Fitting a minibinder to a GmrSD domain protein

How can one small protein cover a surface that is greasy in some places and polar in others? Burying hydrocarbon is generally favorable, but every polar group taken out of water needs a new partner. That is the problem posed by our site on the GmrSD restriction endonucleases C-terminal domain-containing protein of Helicobacter pylori, which offers hydrophobic helix faces, charged side chains and loops with exposed backbone.

The target sequence is: MLYEYELHHNPQTTLNFDGSIESIEHILPQKPDQGYSAKEKELSKNPHVVHALGNLLLIPKNANSSLSNKPFDEKRKEYMKGSYSEKEVAQKASFGLMEIKERSEKLLDFLIAHYNIAELVGESEIKAFKNNLLKEIQ

The 75-residue starting minibinder is: MPGIKKLIDFLLDAPKEKAVDIAERHYKEVVLISDPDSANFDEKEYDYDVEYFTKRIKEKRAEVKKLDKEKKLNQ

Predicted complex (target, then binder):
């Protein structure tokens, strides 16, 4: 999913789906460091937010494994140098609930279209699932 | 269950090989390529997810294969 999204927007991507050179980044980390606000730390305790699709980013393993709990302002500087997905995230001034929900919908809409999921499970079923999934991001 | 893993389960509920393939690829992406050196790594959650989804994918692939065999016998 994250790889296919990147490839769709950047056919020249050096990211690949083999796990040896990539890792999953939590943009809002599960274990935020001292640089995060009290609001951000409280938000990070919600598994429906931190494990939301829009909070996940595929990054080079060597580039950012130690940055995962750093404040967004520090991480976005490295994202600006990276993939299409990384640069897209870095355009945001902050990355909280609204941004996570917005990116989650964008990625879900991409997935549904890319794999033609409405034909696999039914249009009503996937629409209801998408709406319920996004509603949990609160 | 967090929403991202609900998508994997939702796809695995469909009796379609293509839905299982998409679910497995998403599972590999969001679970299996986790970095154990990351500050966000949770070993308990990882171990549970690997056991749960590996079993689910295996069982669903067998179910779909059985359904396809039954369809061929009814032709």
């Amino acid at each position: 999913m994250l790889y296919e999204y990147e490839l769709h927007h950047n056919p020249q991507t050096t990211l690949n789906f083999d796990g040896s050179i990539e890792s999953i980044e939590h943009i809002l980390p599960q274990k935020p460091d001292q640089g995060y606000s009290a609001k951000e730390k409280e938000l990070s305790k919600n598994p429906h937010v931190v494990h939301a699709l829009g909070n996940l980013l595929l990054i080079p393993k060597n580039a950012n494994s130690s940055l995962s709990n750093k404040p967004f302002d520090e991480k976005r500087k490295e994202y600006m140098k990276g993939s299409y997905s990384e640069k897209e995230v870095a355009q945001k001034a902050s990355f909280g609930l609204m941004e996570i929900k917005e990116r989650s919908e964008k990625l879900l809409d991409f997935l549904i279209a890319h794999y033609n999921i409405a034909e696999l499970v039914g249009e009503s079923e996937i629409k209801a699932f998408k709406n319920n999934l996004l509603k949990e991001i609160q | 269950m967090p929403g991202i893993k609900k998508l994997i389960d939702f796809l695995l509920d469909a009796p379609k090989e293509k839905a299982v393939d998409i679910a497995e690829r998403h599972y590999k992406e969001v679970v299996l390529i986790s970095d154990p050196d990351s500050a966000n790594f949770d070993e308990k959650e990882y171990d549970y997810d690997v056991e749960y989804f590996t079993k689910r994918i295996k069982e669903k692939r067998a179910e779909v294969k059985k359904l396809d065999k039954e369809k061929k016998l009814n032709q």

Nothing here is measured; the structures and the outcomes are all computed predictions. Each mutant is made from, and compared with, the best design so far, which we call the reference.

Q: The binder's loop residue N40 rests against target H26 and P29 and hydrogen bonds to the backbone of Q30 and S68. What does N40D do?

A: Predicted binding is improved, and this mutant becomes the reference. D40 hydrogen bonds to target H26 and to the backbone of Q30 and K31. A carboxylate is a strong acceptor, so it probably suits these donors better than an amide does.

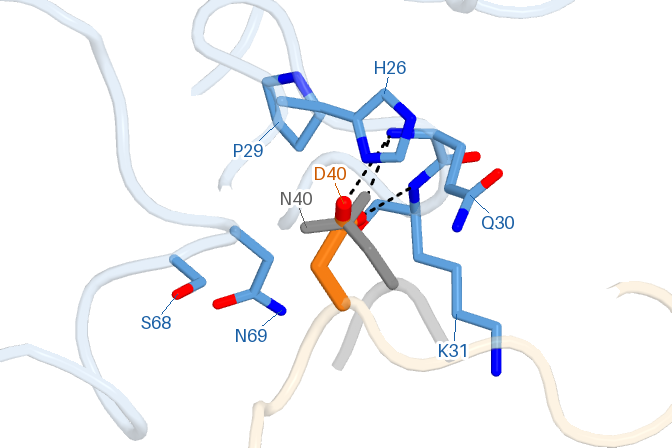
N40D beside target H26, Q30 and K31, with the old side chain gray, the new one orange and target residues blue. Here and below, any dashes link polar atoms that lie close in one sampled model; the description keeps to bonds found in a majority of the models.

Q: In the binder's second helix, I33 lies against target G19. How does I33P fare?

A: Predicted affinity is lower. Proline only grazes target G19 and E22 through I24, and binder D40 loses its bond to target H26. Lacking a backbone NH, proline may distort the helix and shift the loop that follows.

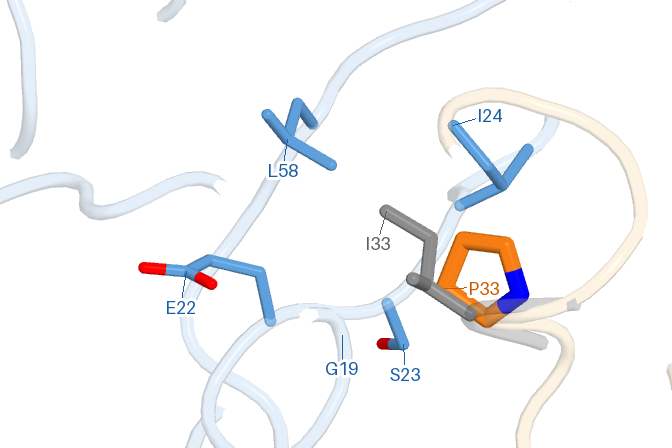
I33P near target G19, E22, S23 and I24.

Q: E45, in the binder's third helix, hydrogen bonds to target Q30 and H51. What follows from E45D?

A: Predicted binding is essentially unchanged, and E45 stays. The shorter acid hardly reaches either partner, which suggests that those bonds contribute little, though a new backbone bond between binder I33 and target I24 may compensate.

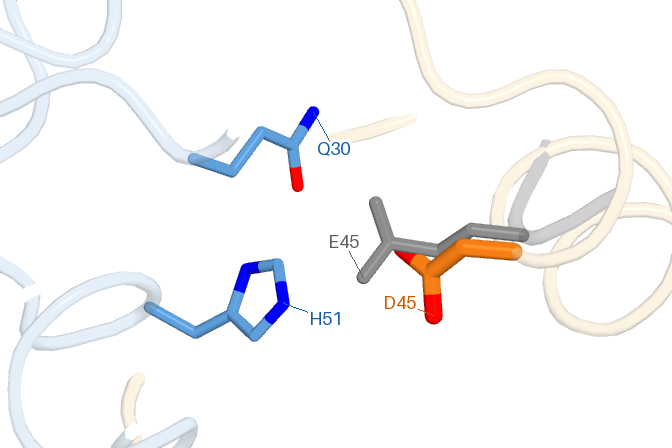
E45D with target Q30 and H51.

Q: The binder's loop residue A39 touches target N69 and shares a backbone hydrogen bond with S65. What about A39Y?

A: This substitution reduces predicted binding. Tyrosine lies against target K31 and S68 instead, and binder P2 and I4 also lose contacts. The large ring seems to change how the whole binder sits.

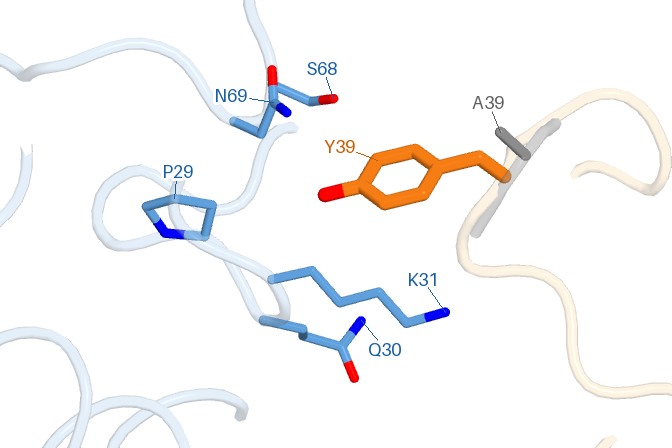
A39Y near target K31, S68 and N69, with the old binder overlaid on the new pose.

Q: E29, in the binder's second helix, hydrogen bonds to the backbone of target M1, L2 and Y3, touches F17 and L58, and sits near the like-charged E4. What would you expect of E29F?

A: The mutant has lower predicted affinity. The ring meets target F17, I24 and L58 but cannot make the backbone bonds. Those apparently matter more than added hydrophobic contact or relief from charge repulsion.

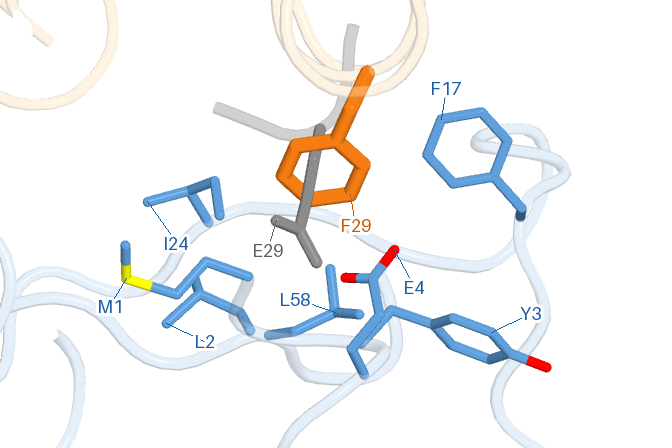
E29F among target M1 through E4, F17, I24 and L58.

Q: D35, in the binder's loop, leans on target K61. Where does D35F take us?

A: To reduced predicted binding. Phenylalanine touches target S23, K61, N64 and S65, but binder A39 loses its backbone bond to S65. These polar neighbors probably offer an aromatic ring little reward.

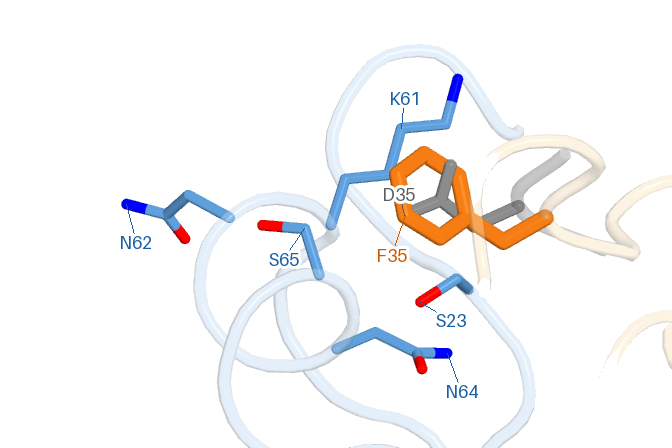
D35F beside target S23, K61, N64 and S65.

Q: Binder D40 bonds to target H26 and the backbone of Q30 and K31. What happens with D40H?

A: Predicted affinity is far lower. Histidine holds only target Q30, and binder P2 and I4 lose contacts too. A bulky, mostly neutral ring presumably cannot stand in for a compact carboxylate.

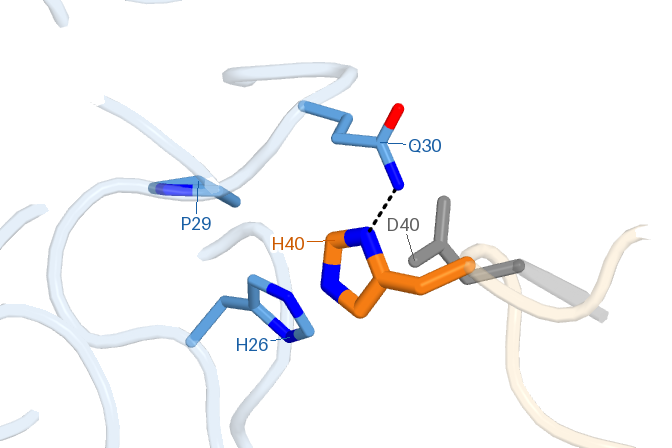
D40H near target H26, P29 and Q30, with the old binder overlaid on the new pose.

Q: The binder has its own H26, in the second helix, which bonds to the backbone of target M1 and touches M1 and Y115. How does H26I compare?

A: Predicted affinity is higher, and the reference now carries both N40D and H26I. Isoleucine touches only target M1, and some contacts elsewhere disappear, so the contacts do not explain the gain. Possibly a hydrocarbon is cheaper to bury beside methionine than a polar ring.

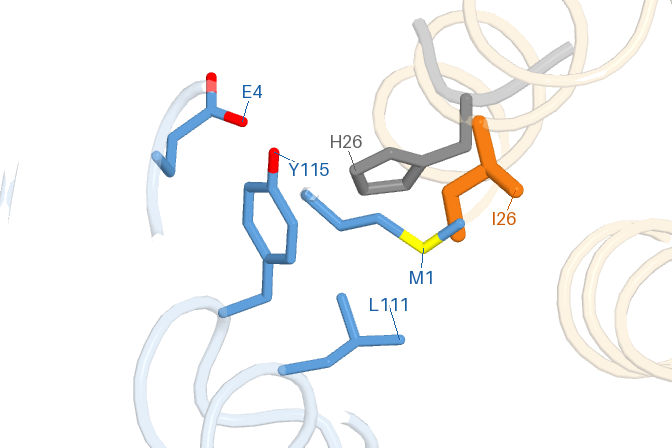
H26I with target M1, E4, L111 and Y115.

Q: K5, in the binder's first helix, lies along target H51. What is the effect of K5R?

A: Predicted binding is reduced. Arginine adds a hydrogen bond to H51, but binder I4 and I26 both come away from target M1. The new bond may not repay that lost packing.

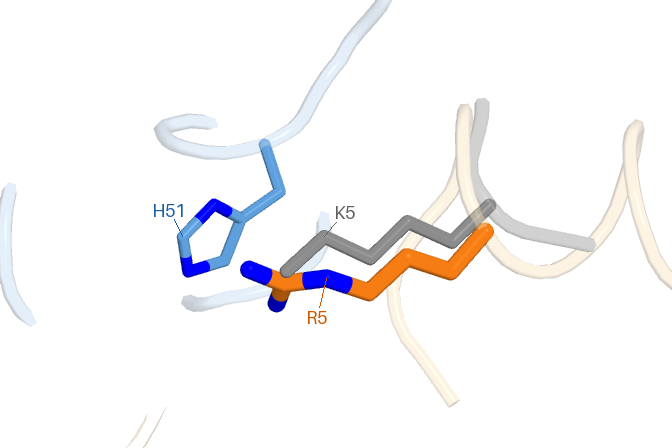
K5R beside target H51.

Q: In the current reference, binder D35 just brushes target S23, K61 and S65. What does D35W bring?

A: A large reduction in predicted binding. Tryptophan merely skims target I24, while binder I4, K5 and K16 lose interactions. As with phenylalanine, a large aromatic seems ill suited here, and this one may displace the binder.

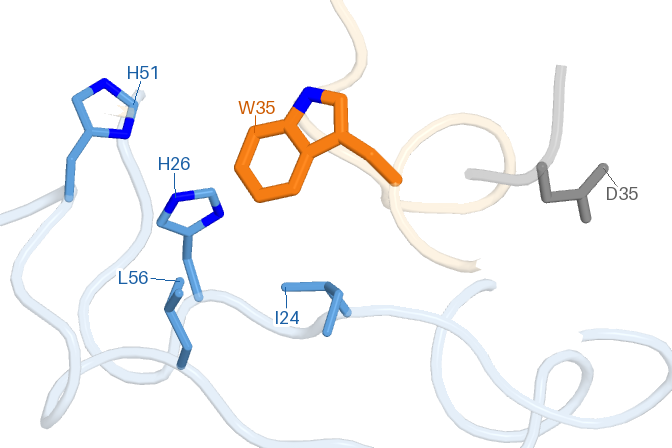
D35W with target I24, H26, H51 and L56, the old binder overlaid on the new pose.

Q: Return to binder D40, still bonded to target H26, Q30 and K31. How does D40S do?

A: Predicted affinity comes out lower. Serine keeps the Q30 bonds but loses those to H26 and K31. Taken with asparagine and histidine, this suggests that the site favors aspartate's particular charge and shape.

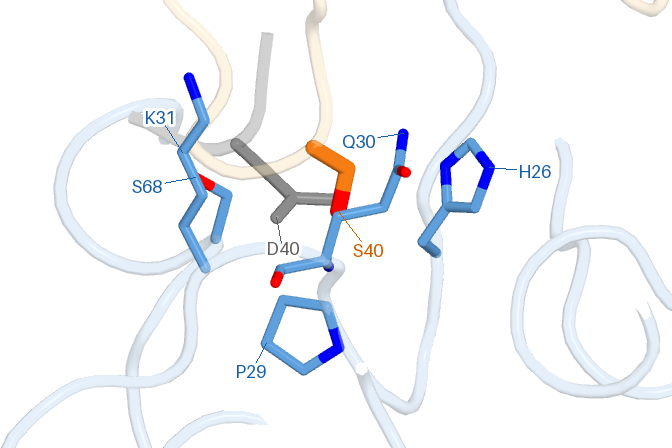
D40S beside target H26, Q30 and K31.

Q: Binder I33 now touches target G19 and S23. What changes with I33L?

A: Predicted binding stays about the same, so the reference keeps isoleucine. Leucine meets target F17, S23 and I24, with a backbone bond to I24. Either aliphatic side chain seems to serve, unlike proline.

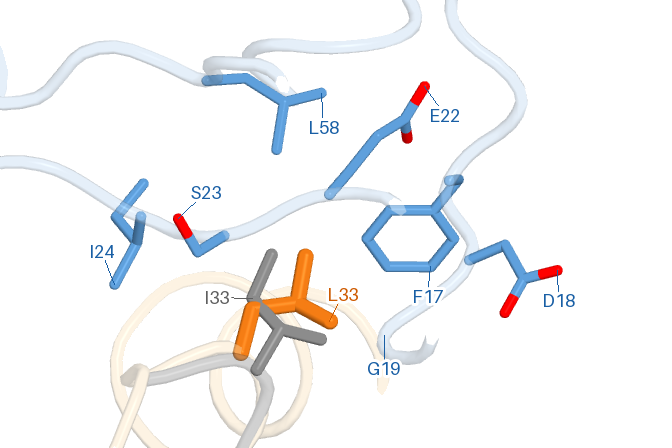
I33L among target F17, G19, S23 and I24.

Q: K18, in the binder's second helix, rests on target L120. What is your guess for K18H?

A: Predicted affinity is roughly unchanged, and K18 is retained. Histidine also rests on L120, so this contact probably does not depend on lysine's charge.

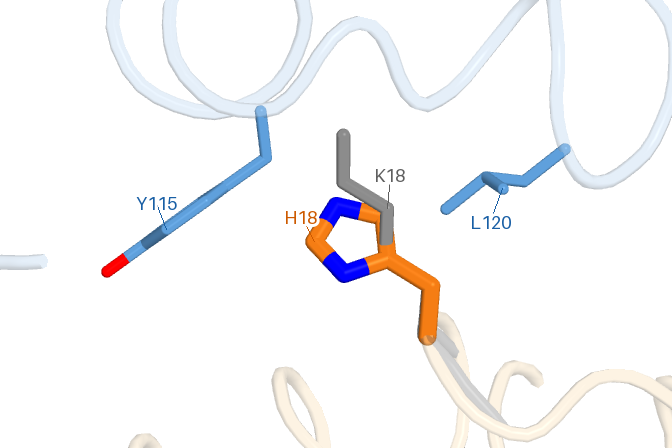
K18H near target Y115 and L120.

Q: Binder K5 lies against target H51. What if K5D reverses its charge?

A: The result is lower predicted affinity. Aspartate finds no lasting partner, binder I4 loses its backbone bond to H51, and I4 and I26 leave target M1. Since arginine also fares worse, lysine's fit may matter beyond its charge.

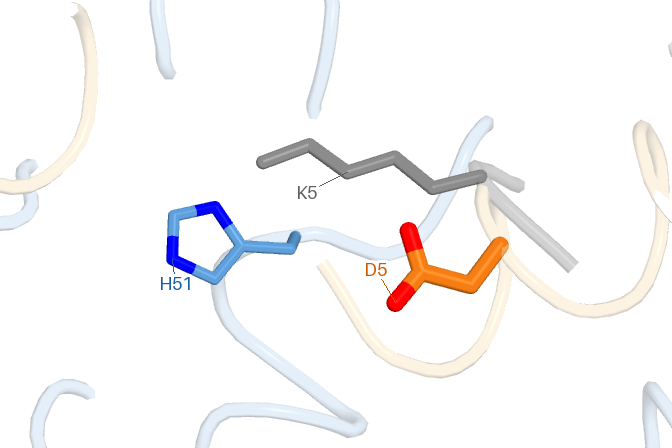
K5D with target H51.

Q: I4, in the binder's first helix, contacts target M1 and L53 and shares a backbone bond with H51. What does the isomer swap I4L do?

A: Predicted binding is sharply reduced. Leucine touches target M1, L53 and also L56, but the backbone bond is gone and binder K5 slips off H51. Isoleucine's branching near the backbone may be what positions this helix.

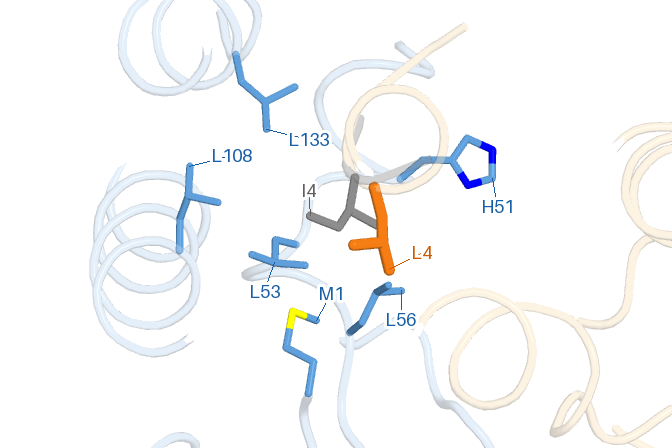
I4L among target M1, H51, L53 and L56.

Q: The binder's loop residue S38 hydrogen bonds to target S68. How about S38H?

A: Here predicted affinity is lower. Histidine bonds to target S23 instead and touches S65 and S68, while the neighboring binder backbone gains bonds to S68. The contacts offer no clear explanation.

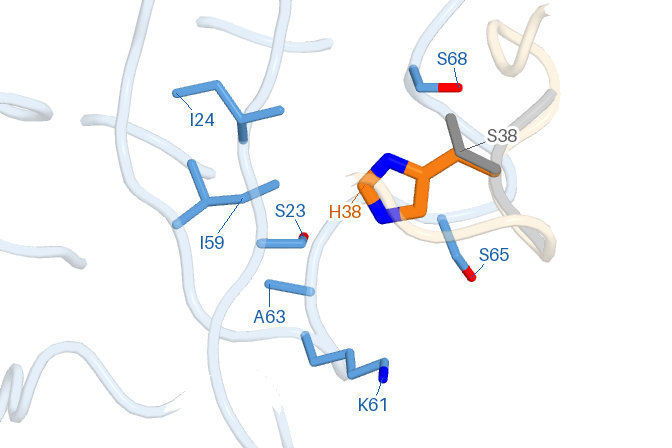
S38H near target S23, S65 and S68.

Q: P2, just before the binder's first helix, sits against target P47 and H51. What comes of P2I?

A: Much lower predicted affinity. Isoleucine keeps both partners and adds target H48, but binder K5 leaves H51 and D40 loses its bond to target H26. Proline's rigidity may count for more than extra contact.

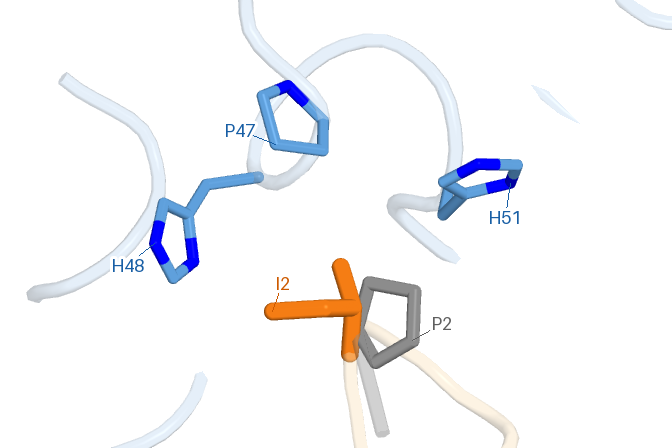
P2I beside target P47, H48 and H51.

The best design overall carries N40D and H26I. Its predicted binding is greatly improved over the start, and its interface is modelled with confidence.

Its sequence is: MPGIKKLIDFLLDAPKEKAVDIAERIYKEVVLISDPDSADFDEKEYDYDVEYFTKRIKEKRAEVKKLDKEKKLNQ

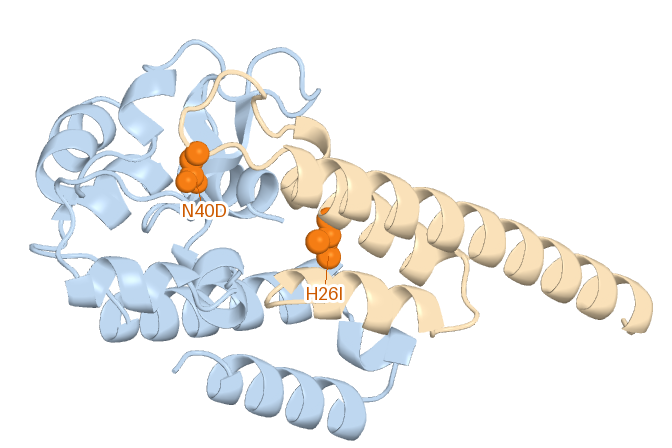
The final complex, with the target pale blue, the binder pale orange and the side chains from N40D and H26I as orange spheres.

So what does this target want? The predictions favor aspartate at binder position 40, facing target H26, Q30 and K31, and glutamate at 29, bonded to the target's first residues. They favor isoleucine over histidine at binder position 26, against target M1, and they favor keeping P2, I4 and K5 around target H51, where even conservative substitutions cost predicted affinity. Binder L7, F10 and I22 cover hydrophobic helix surfaces, and K6 and R25 form salt bridges with target E136 and E4, although no mutant tests these.

The predictions tolerate leucine at binder position 33, histidine at 18 and aspartate at 45. They disfavor proline at 33, phenylalanine at 29, and bulky rings at 35, 38, 39 and 40, where compact side chains appear to fit the target's polar surface best.